Engineer: The target is RNA-binding protein Luc7-like 1.

Target sequence: MDLGECPKIHELALRADYEQAAKERDYGYVVDALQHLETFIADCDRKTELAKRRLKETQEELSEEAAAKAEVIHRLGEQIGTKLAHAENVGAEGNVEESLKLMDEVDRLKKEKSTVEIEYRNSMPASSYQQQKLRVCEVCSAYLGIHDNDRRLADHFGGKLHLGFIIIREKLEELIKQVEERKAQREREVEEREKERMVREKERVELERGQEEERRKEREQRSRSQSNKRRRGSRERERRGSRERRGSRERRRRSRSHSRSRRHRWVEDVGCRGHVSCTYSKALVK

Starting binder sequence: SHDDFYEDLEDLEDFFSSLLSLMAVLFGRSGDADFEEAIEEFIRNFEALVEEFENADSDNELERMRAAQDAENSLFEEALSFLIPALDGS

In silico complex, binder last:
Amino acid sequence: MDLGECPKIHELALRADYEQAAKERDYGYVVDALQHLETFIADCDRKTELAKRRLKETQEELSEEAAAKAEVIHRLGEQIGTKLAHAENVGAEGNVEESLKLMDEVDRLKKEKSTVEIEYRNSMPASSYQQQKLRVCEVCSAYLGIHDNDRRLADHFGGKLHLGFIIIREKLEELIKQVEERKAQREREVEEREKERMVREKERVELERGQEEERRKEREQRSRSQSNKRRRGSRERERRGSRERRGSRERRRRSRSHSRSRRHRWVEDVGCRGHVSCTYSKALVK
Amino acid sequence: SHDDFYEDLEDLEDFFSSLLSLMAVLFGRSGDADFEEAIEEFIRNFEALVEEFENADSDNELERMRAAQDAENSLFEEALSFLIPALDGS
Repeated sequence: MDLGECPKIHELALRADYEQAAKERDYGYVVDALQHLETFIADCDRKTELAKRRLKETQEELSEEAAAKAEVIHRLGEQIGTKLAHAENVGAEGNVEESLKLMDEVDRLKKEKSTVEIEYRNSMPASSYQQQKLRVCEVCSAYLGIHDNDRRLADHFGGKLHLGFIIIREKLEELIKQVEERKAQREREVEEREKERMVREKERVELERGQEEERRKEREQRSRSQSNKRRRGSRERERRGSRERRGSRERRRRSRSHSRSRRHRWVEDVGCRGHVSCTYSKALVK
Repeated sequence: SHDDFYEDLEDLEDFFSSLLSLMAVLFGRSGDADFEEAIEEFIRNFEALVEEFENADSDNELERMRAAQDAENSLFEEALSFLIPALDGS
């Protein structure tokens, strides 16, 4: 029985089971990381909305006209700060041509912003214009002032905090994708194992049916052989025909061994989260 | 006002709790001693920040709001220097 494939098949099956268990542990870690990252980002977004609410309660409301111009000023300021930080980075890397191109774009944006700033100033009394108007960065919750200079804008949009939150928000999207892809792969793998099991079960049932048919034919052949050897005393043997009925009952009891529930499905959504976070939560509440 | 203070503290505690939970999950996977030390240092800095909020007083509400946010952001800038490498390693 040593066809090298028989031992190899058993070893491959054991190795596949071991590797599947390792994949399930890795998947559990990724799902746990996704859940905690989602909670953190949701809390960041709630913090942003609370900051916006406080600004609305604290600073003077602008007229509809002035508010529209303030929004344009803020949007242009964001573009200026982002491009200025980028120009500084590529210039420091030695790419002077790209840096100068970005600076030309910054100069264009600064002229456009200056035009809108004149309109904004003209839309309100001088005392209202002098007030710093803040808005909240949607990425990192920092306050941005309408009168912030280009350097402050560049320090924000090229800063570690702002860029760090961009990276974290992008990682969230990546983890969502990973979890969805792994879930689909698991479903396909489970379906394939179920199909293989069903095929093996059908093959086993067919083999047992064939073996049972061969045993039945052998019993029938023996009965004919014994009947031919006897004279015509077959009437005594017909009284014993009840034994053939008993054999049928034994065959029925064997057929019951195949029934089992197929509703056993592992619930792989194991919530291993919370053991450590519960401990930390207690520490925070003190 | 007092209502503003308690609302700020509750929000900060919730935000910090979710951050600590994320760091704990990532730490459990790495086992890096520097990461454990970073978590402990972050907890100490958070506790100091909470004490500043409890003792803080300011005449200008808008300046206070901006200063408080800047202090929180400085704390999270430190935390991000540990979180980002850990997330890339997962």

Analyst: All structures and outcomes here are computed predictions, with no experimental confirmation.

Engineer: What happens in the first trial, with Q69N and L80I in the binder's third helix?

Analyst: Predicted binding is improved, and both mutations are kept. Binder Q69 hydrogen-bonds to target K47 and the backbone of target S141. The shorter asparagine trades the K47 bond for one to the backbone of target Y143. Isoleucine at 80 stays against target G164, F165 and I168 while exchanging L161 for F40. This trial cannot separate their contributions.

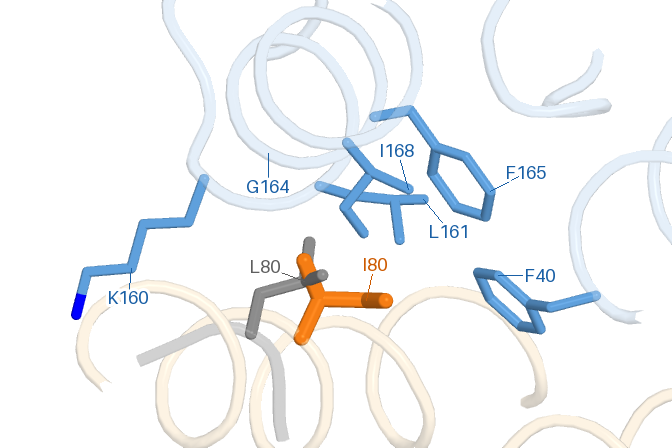
L80I, with the old side chain gray, the new one orange, and target residues including F40, L161, F165 and I168 blue. Only one of the repeated predictions is pictured each time, with dashes for its possible hydrogen bonds; some don't hold up in repeat predictions, and the text doesn't count them.

Engineer: What about L87Y, near the end of that helix?

Analyst: It is predicted to be harmful, so leucine stays. Leucine rests against target L37, I168 and K171, whereas tyrosine only grazes target I167, and the binder shifts. The larger, polar-tipped ring probably fits this patch poorly.

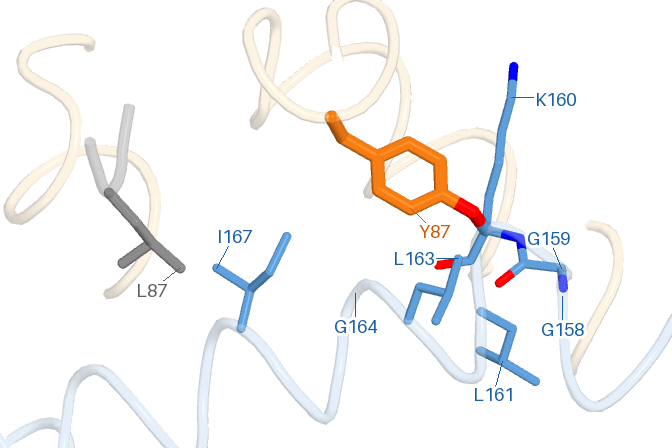
L87Y near target L163, G164 and I167, with the old binder overlaid on the new pose.

Engineer: And R29S in helix 1 with S81T in helix 3?

Analyst: Predicted binding is essentially unchanged, and neither is adopted. Serine gives up the arginine's contact with target Y29, which suggests that contact is dispensable. Either residue at binder position 81 only brushes target K160.

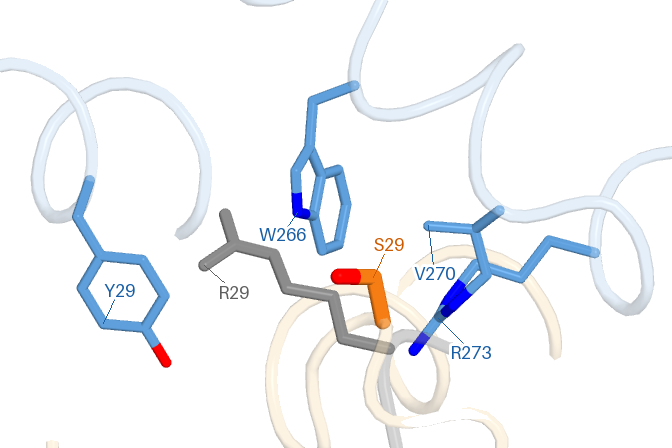
R29S with target Y29, W266, V270 and R273.

Engineer: How do S21T in helix 1 and I39L in helix 2 fare?

Analyst: They are predicted to be harmless, but are not kept. Threonine, with its extra methyl group, settles against target H36 and Y280, while binder position 39 loses Y280. These changes may cancel, or both may matter little.

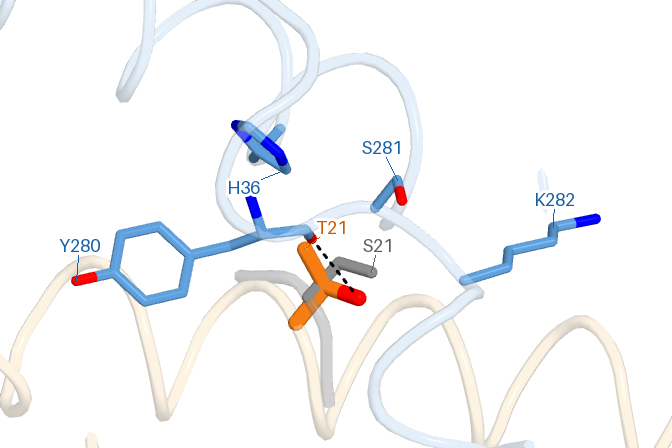
S21T with target H36 and Y280.

Engineer: What comes of E36M in helix 2 with R66N in helix 3?

Analyst: The modelled interaction gets much weaker, and both are dropped. Binder R66 touches target L134, hydrogen-bonds to the Y143 backbone and forms a salt bridge with D148. Asparagine retains only a faint touch on Y143, and the binder moves. Binder E36 has little contact to lose, so R66N is the likelier cause, though it is not isolated.

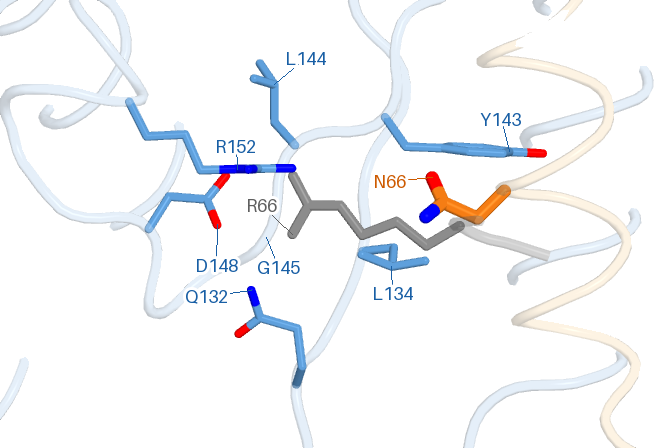
R66N with target L134, Y143, D148 and R152.

Engineer: Suppose helix 2 takes I39V and helix 3 takes D70P?

Analyst: Predicted binding is sharply reduced, so neither stays. Valine loses contact with target Y280, and proline loses the salt bridge to target R152. The binder shifts, and its N69 no longer bonds to the target Y143 backbone. Proline lacks the amide hydrogen a helix needs, so distortion of helix 3 is a plausible cause.

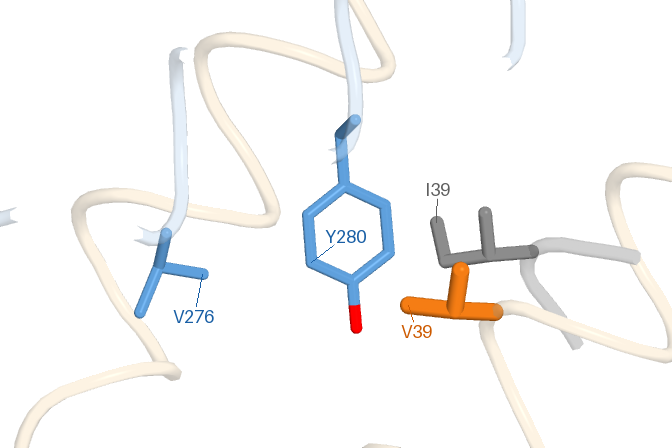
I39V with target V276 and Y280.

Engineer: What does F15M do, in the middle of helix 1?

Analyst: The modelled interaction gets much stronger, and M15 joins N69 and I80 in the best design so far. Methionine keeps the phenylalanine's contacts with target F40, C44, K47 and F165, but not D43. Further along the helix, binder D4 gains a salt bridge to target R54, and binder E7 meets target L50. A flexible side chain may fit here better than a rigid ring, letting the helix settle.

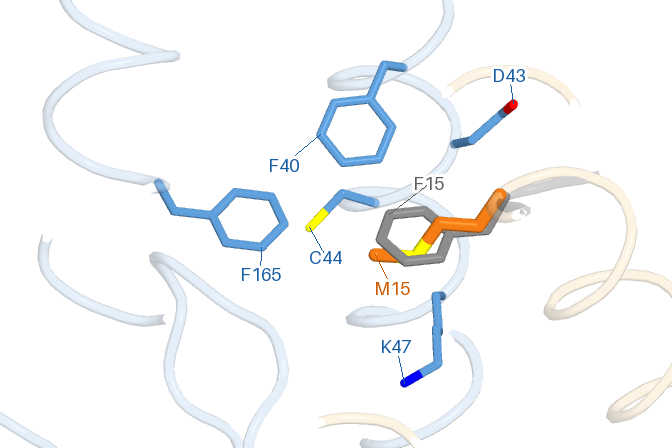
F15M with target F40, D43, C44, K47 and F165.

Engineer: And V25A, later in that helix?

Analyst: It is predicted to be harmless, with no gain to carry forward. Alanine touches target H36 just as valine does, so the extra bulk seems unnecessary.

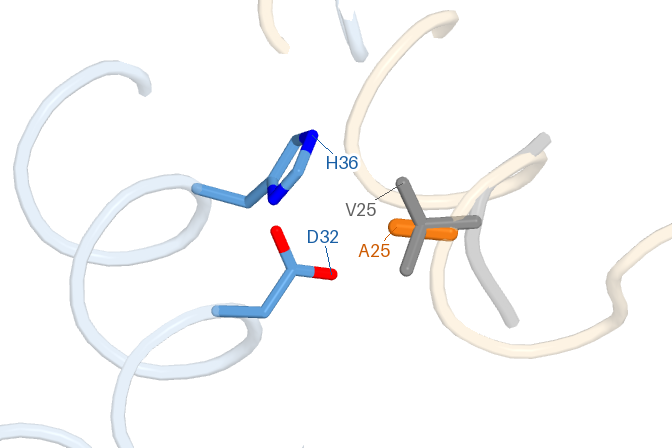
V25A with target D32 and H36.

Engineer: What if N69Q restores the original glutamine in helix 3?

Analyst: Predicted binding is reduced, so asparagine remains. Glutamine still lies against target A142 and Y143, but the hydrogen bonds to the S141 and Y143 backbone disappear. This trial isolates position 69, and suggests that the shorter side chain places its amide better against that target strand.

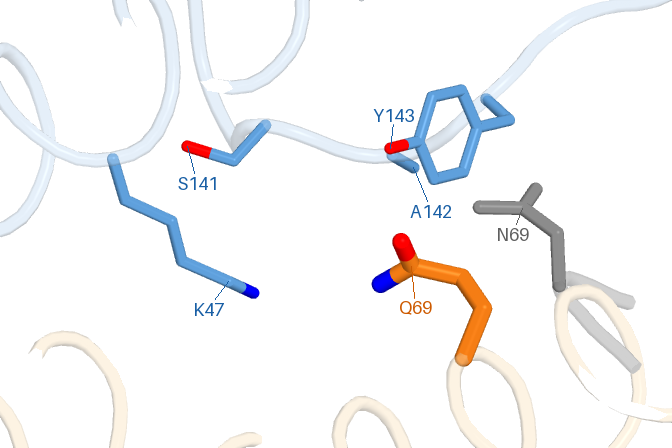
N69Q with target K47, S141, A142 and Y143.

Engineer: How about M15Y and R29L, both in helix 1?

Analyst: The pair is predicted to be very harmful and is discarded. Leucine preserves the contact with target Y29. Tyrosine meets the same target residues as phenylalanine, including D43, while binder E7 loses target L50 and R54. Given the F15M result, the returning ring is the main suspect, although R29L may contribute.

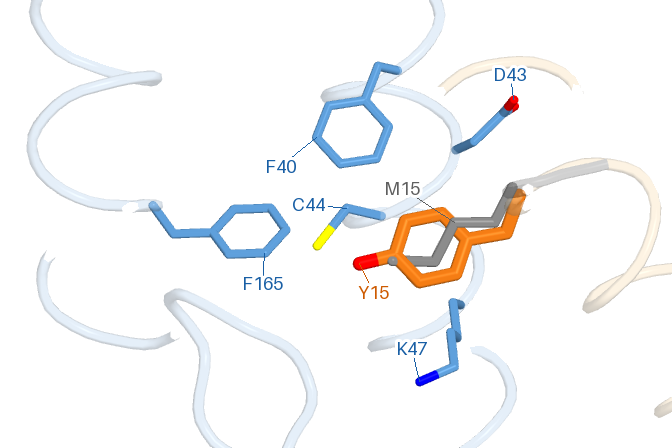
M15Y among target F40, D43, C44, K47 and F165, with the old binder overlaid on the new pose.

Engineer: Staying in helix 1, what follows from D8Q with S18H?

Analyst: The modelled interaction gets weaker, and neither is kept. Glutamine replaces a salt bridge to target R54 with a hydrogen bond, and binder D4 also loses R54. Histidine keeps the serine's hydrogen bond to target D43 but no longer touches F40. Either the lost charge or the added bulk could be responsible.

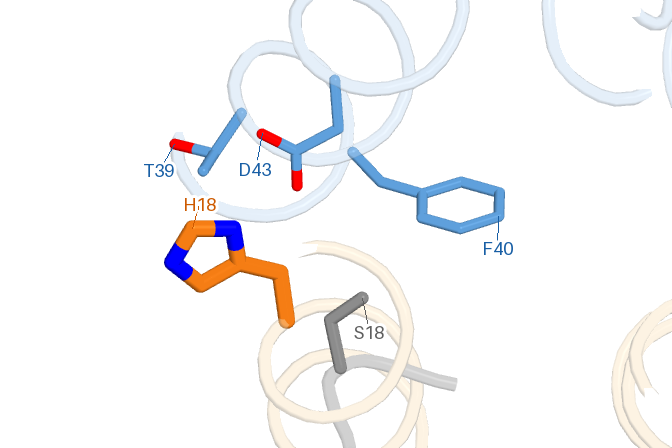
S18H with target T39, F40 and D43.

Engineer: What about V25D in the same helix?

Analyst: That is predicted to be harmful, so valine stays. Aspartate still touches target H36 and even adds a hydrogen bond to it, but distant binder D4 loses its salt bridge to target R54. Since alanine is tolerated, the cost may come from drawing a charged group partly out of water.

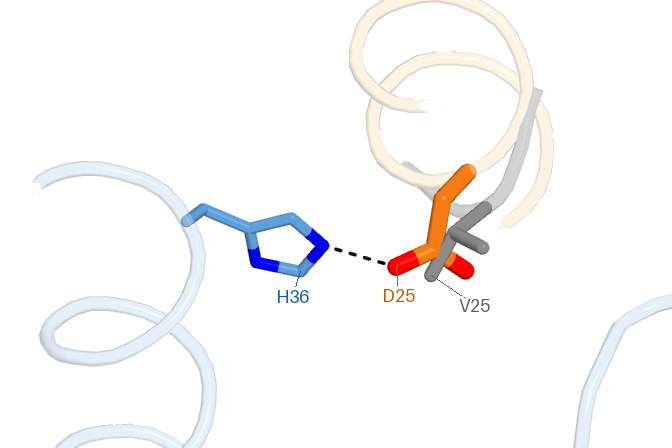
V25D beside target H36, with the old binder overlaid on the new pose.

Engineer: And D14Q in helix 1 together with D70L in helix 3?

Analyst: Predicted binding is reduced, and both are set aside. Binder position 14 loses its salt bridge to target R46, and position 70 loses its bridge to target R152. Poorer charge pairing may explain this, but the blame cannot be divided here.

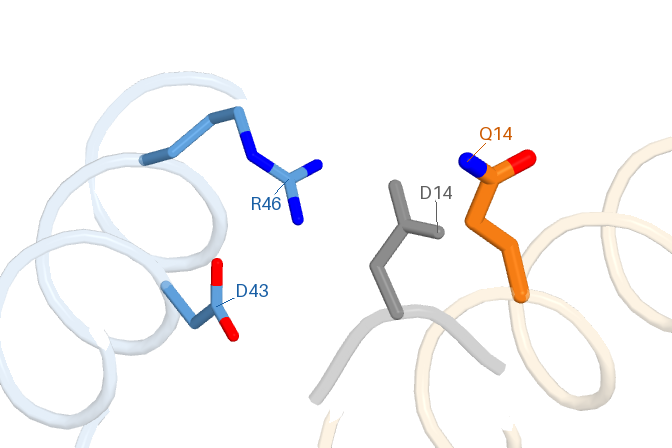
D14Q with target D43 and R46.

Engineer: What is the effect of G28Y, late in helix 1?

Analyst: Predicted binding is about the same, so glycine is retained. Neither residue makes a lasting contact with the target, so the ring apparently adds nothing to the interface.

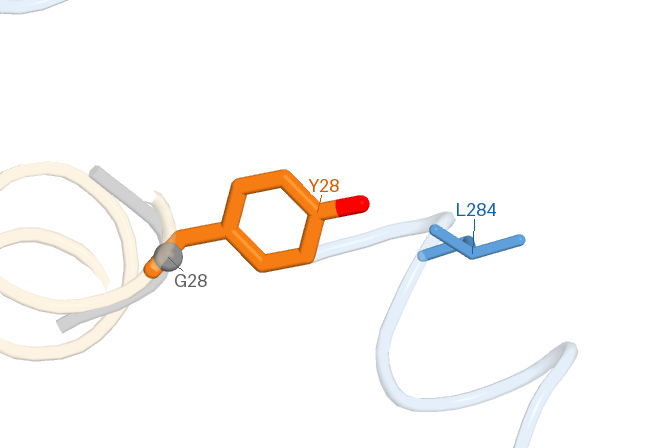
G28Y with target L284.

Engineer: How do E7D in helix 1 and D70Q in helix 3 turn out?

Analyst: They are predicted to be harmless, and the best design so far stands. The shorter aspartate loses target L50 and the salt bridges to R53 and R54, while glutamine only skims target R152. Those interactions appear dispensable. That points tentatively to D14Q, or to leucine itself at 70, as the trouble in the D14Q and D70L trial.

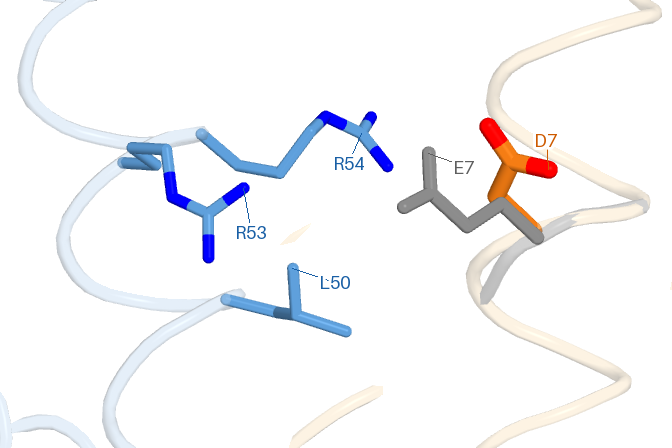
E7D with target L50, R53 and R54.

Engineer: What happens with D8A and L12P in helix 1?

Analyst: The modelled interaction gets weaker, so both are dropped. Alanine touches target R54 but cannot form the aspartate's salt bridge. Proline removes only a glancing contact with target K47, yet may disturb the helix. Either mutation could account for the decline.

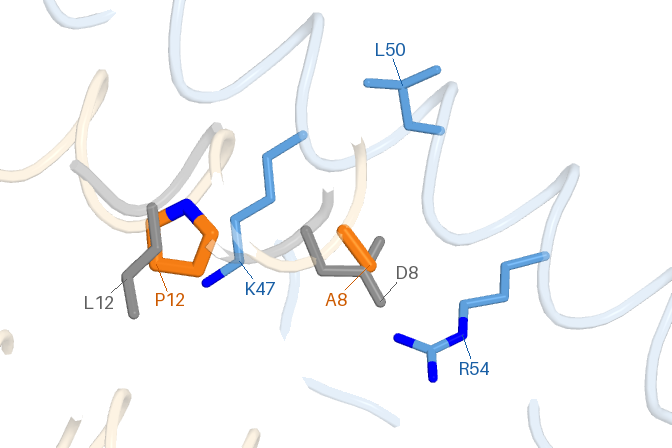
D8A and L12P with target K47, L50 and R54.

Engineer: And R66I in helix 3?

Analyst: Predicted binding is essentially unchanged, and arginine stays. Isoleucine loses the salt bridge to target D148 but remains against L134 and Y143, and it removes a positive charge near target R152. Compared with the trial containing R66N, this suggests that nonpolar contact matters more here than charge.

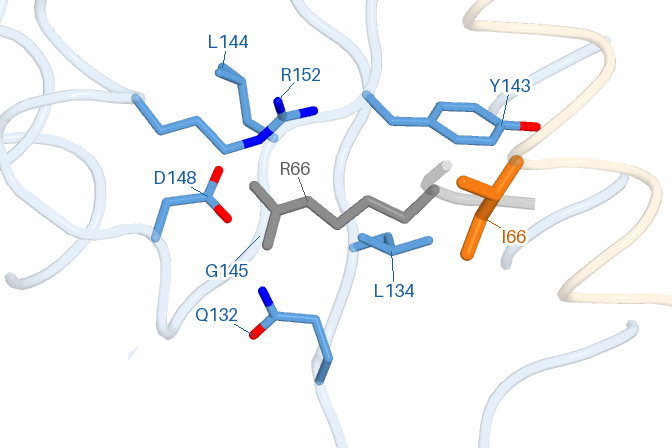
R66I with target L134, Y143, D148 and R152.

Engineer: Which design comes out best overall?

Analyst: The one carrying F15M, Q69N and L80I. Its predicted binding is greatly improved over the start, and its interface is modelled with confidence.

Final binder sequence: SHDDFYEDLEDLEDMFSSLLSLMAVLFGRSGDADFEEAIEEFIRNFEALVEEFENADSDNELERMRAANDAENSLFEEAISFLIPALDGS

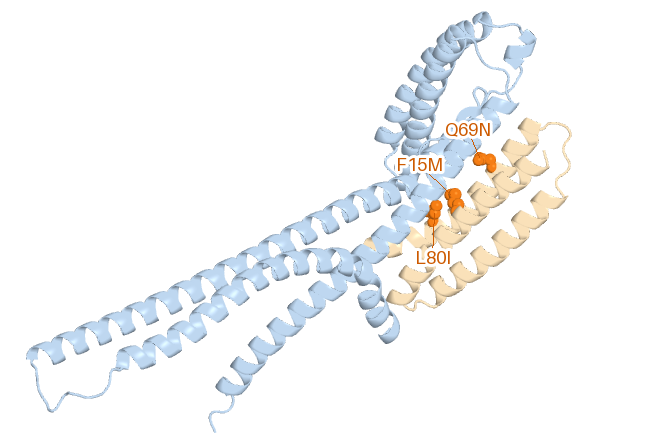
The final complex, with the target pale blue, the binder pale orange, and the F15M, Q69N and L80I side chains as orange spheres.

Engineer: So what does this target want from a binder?

Analyst: The predictions favor an interface built on binder helices 1 and 3. The clearest preferences are flexible methionine at 15, against target F40, C44, K47 and F165; asparagine at 69, bonding to the backbone of target S141 and Y143; and leucine over tyrosine at 87, beside target I168. Binder I80 and I84 cover the patch around target G164 and I168, though L80I is never assessed alone. Position 66 appears to need enough hydrocarbon to reach target L134 and Y143.

Acidic binder residues at 4, 8, 11 and 14 pair with target R54 and R46, and seem worth keeping, although the mutations at 8 and 14 all come in pairs. The predictions argue against aspartate at 25 and, less directly, against aromatic rings at 15 and proline within either contacting helix.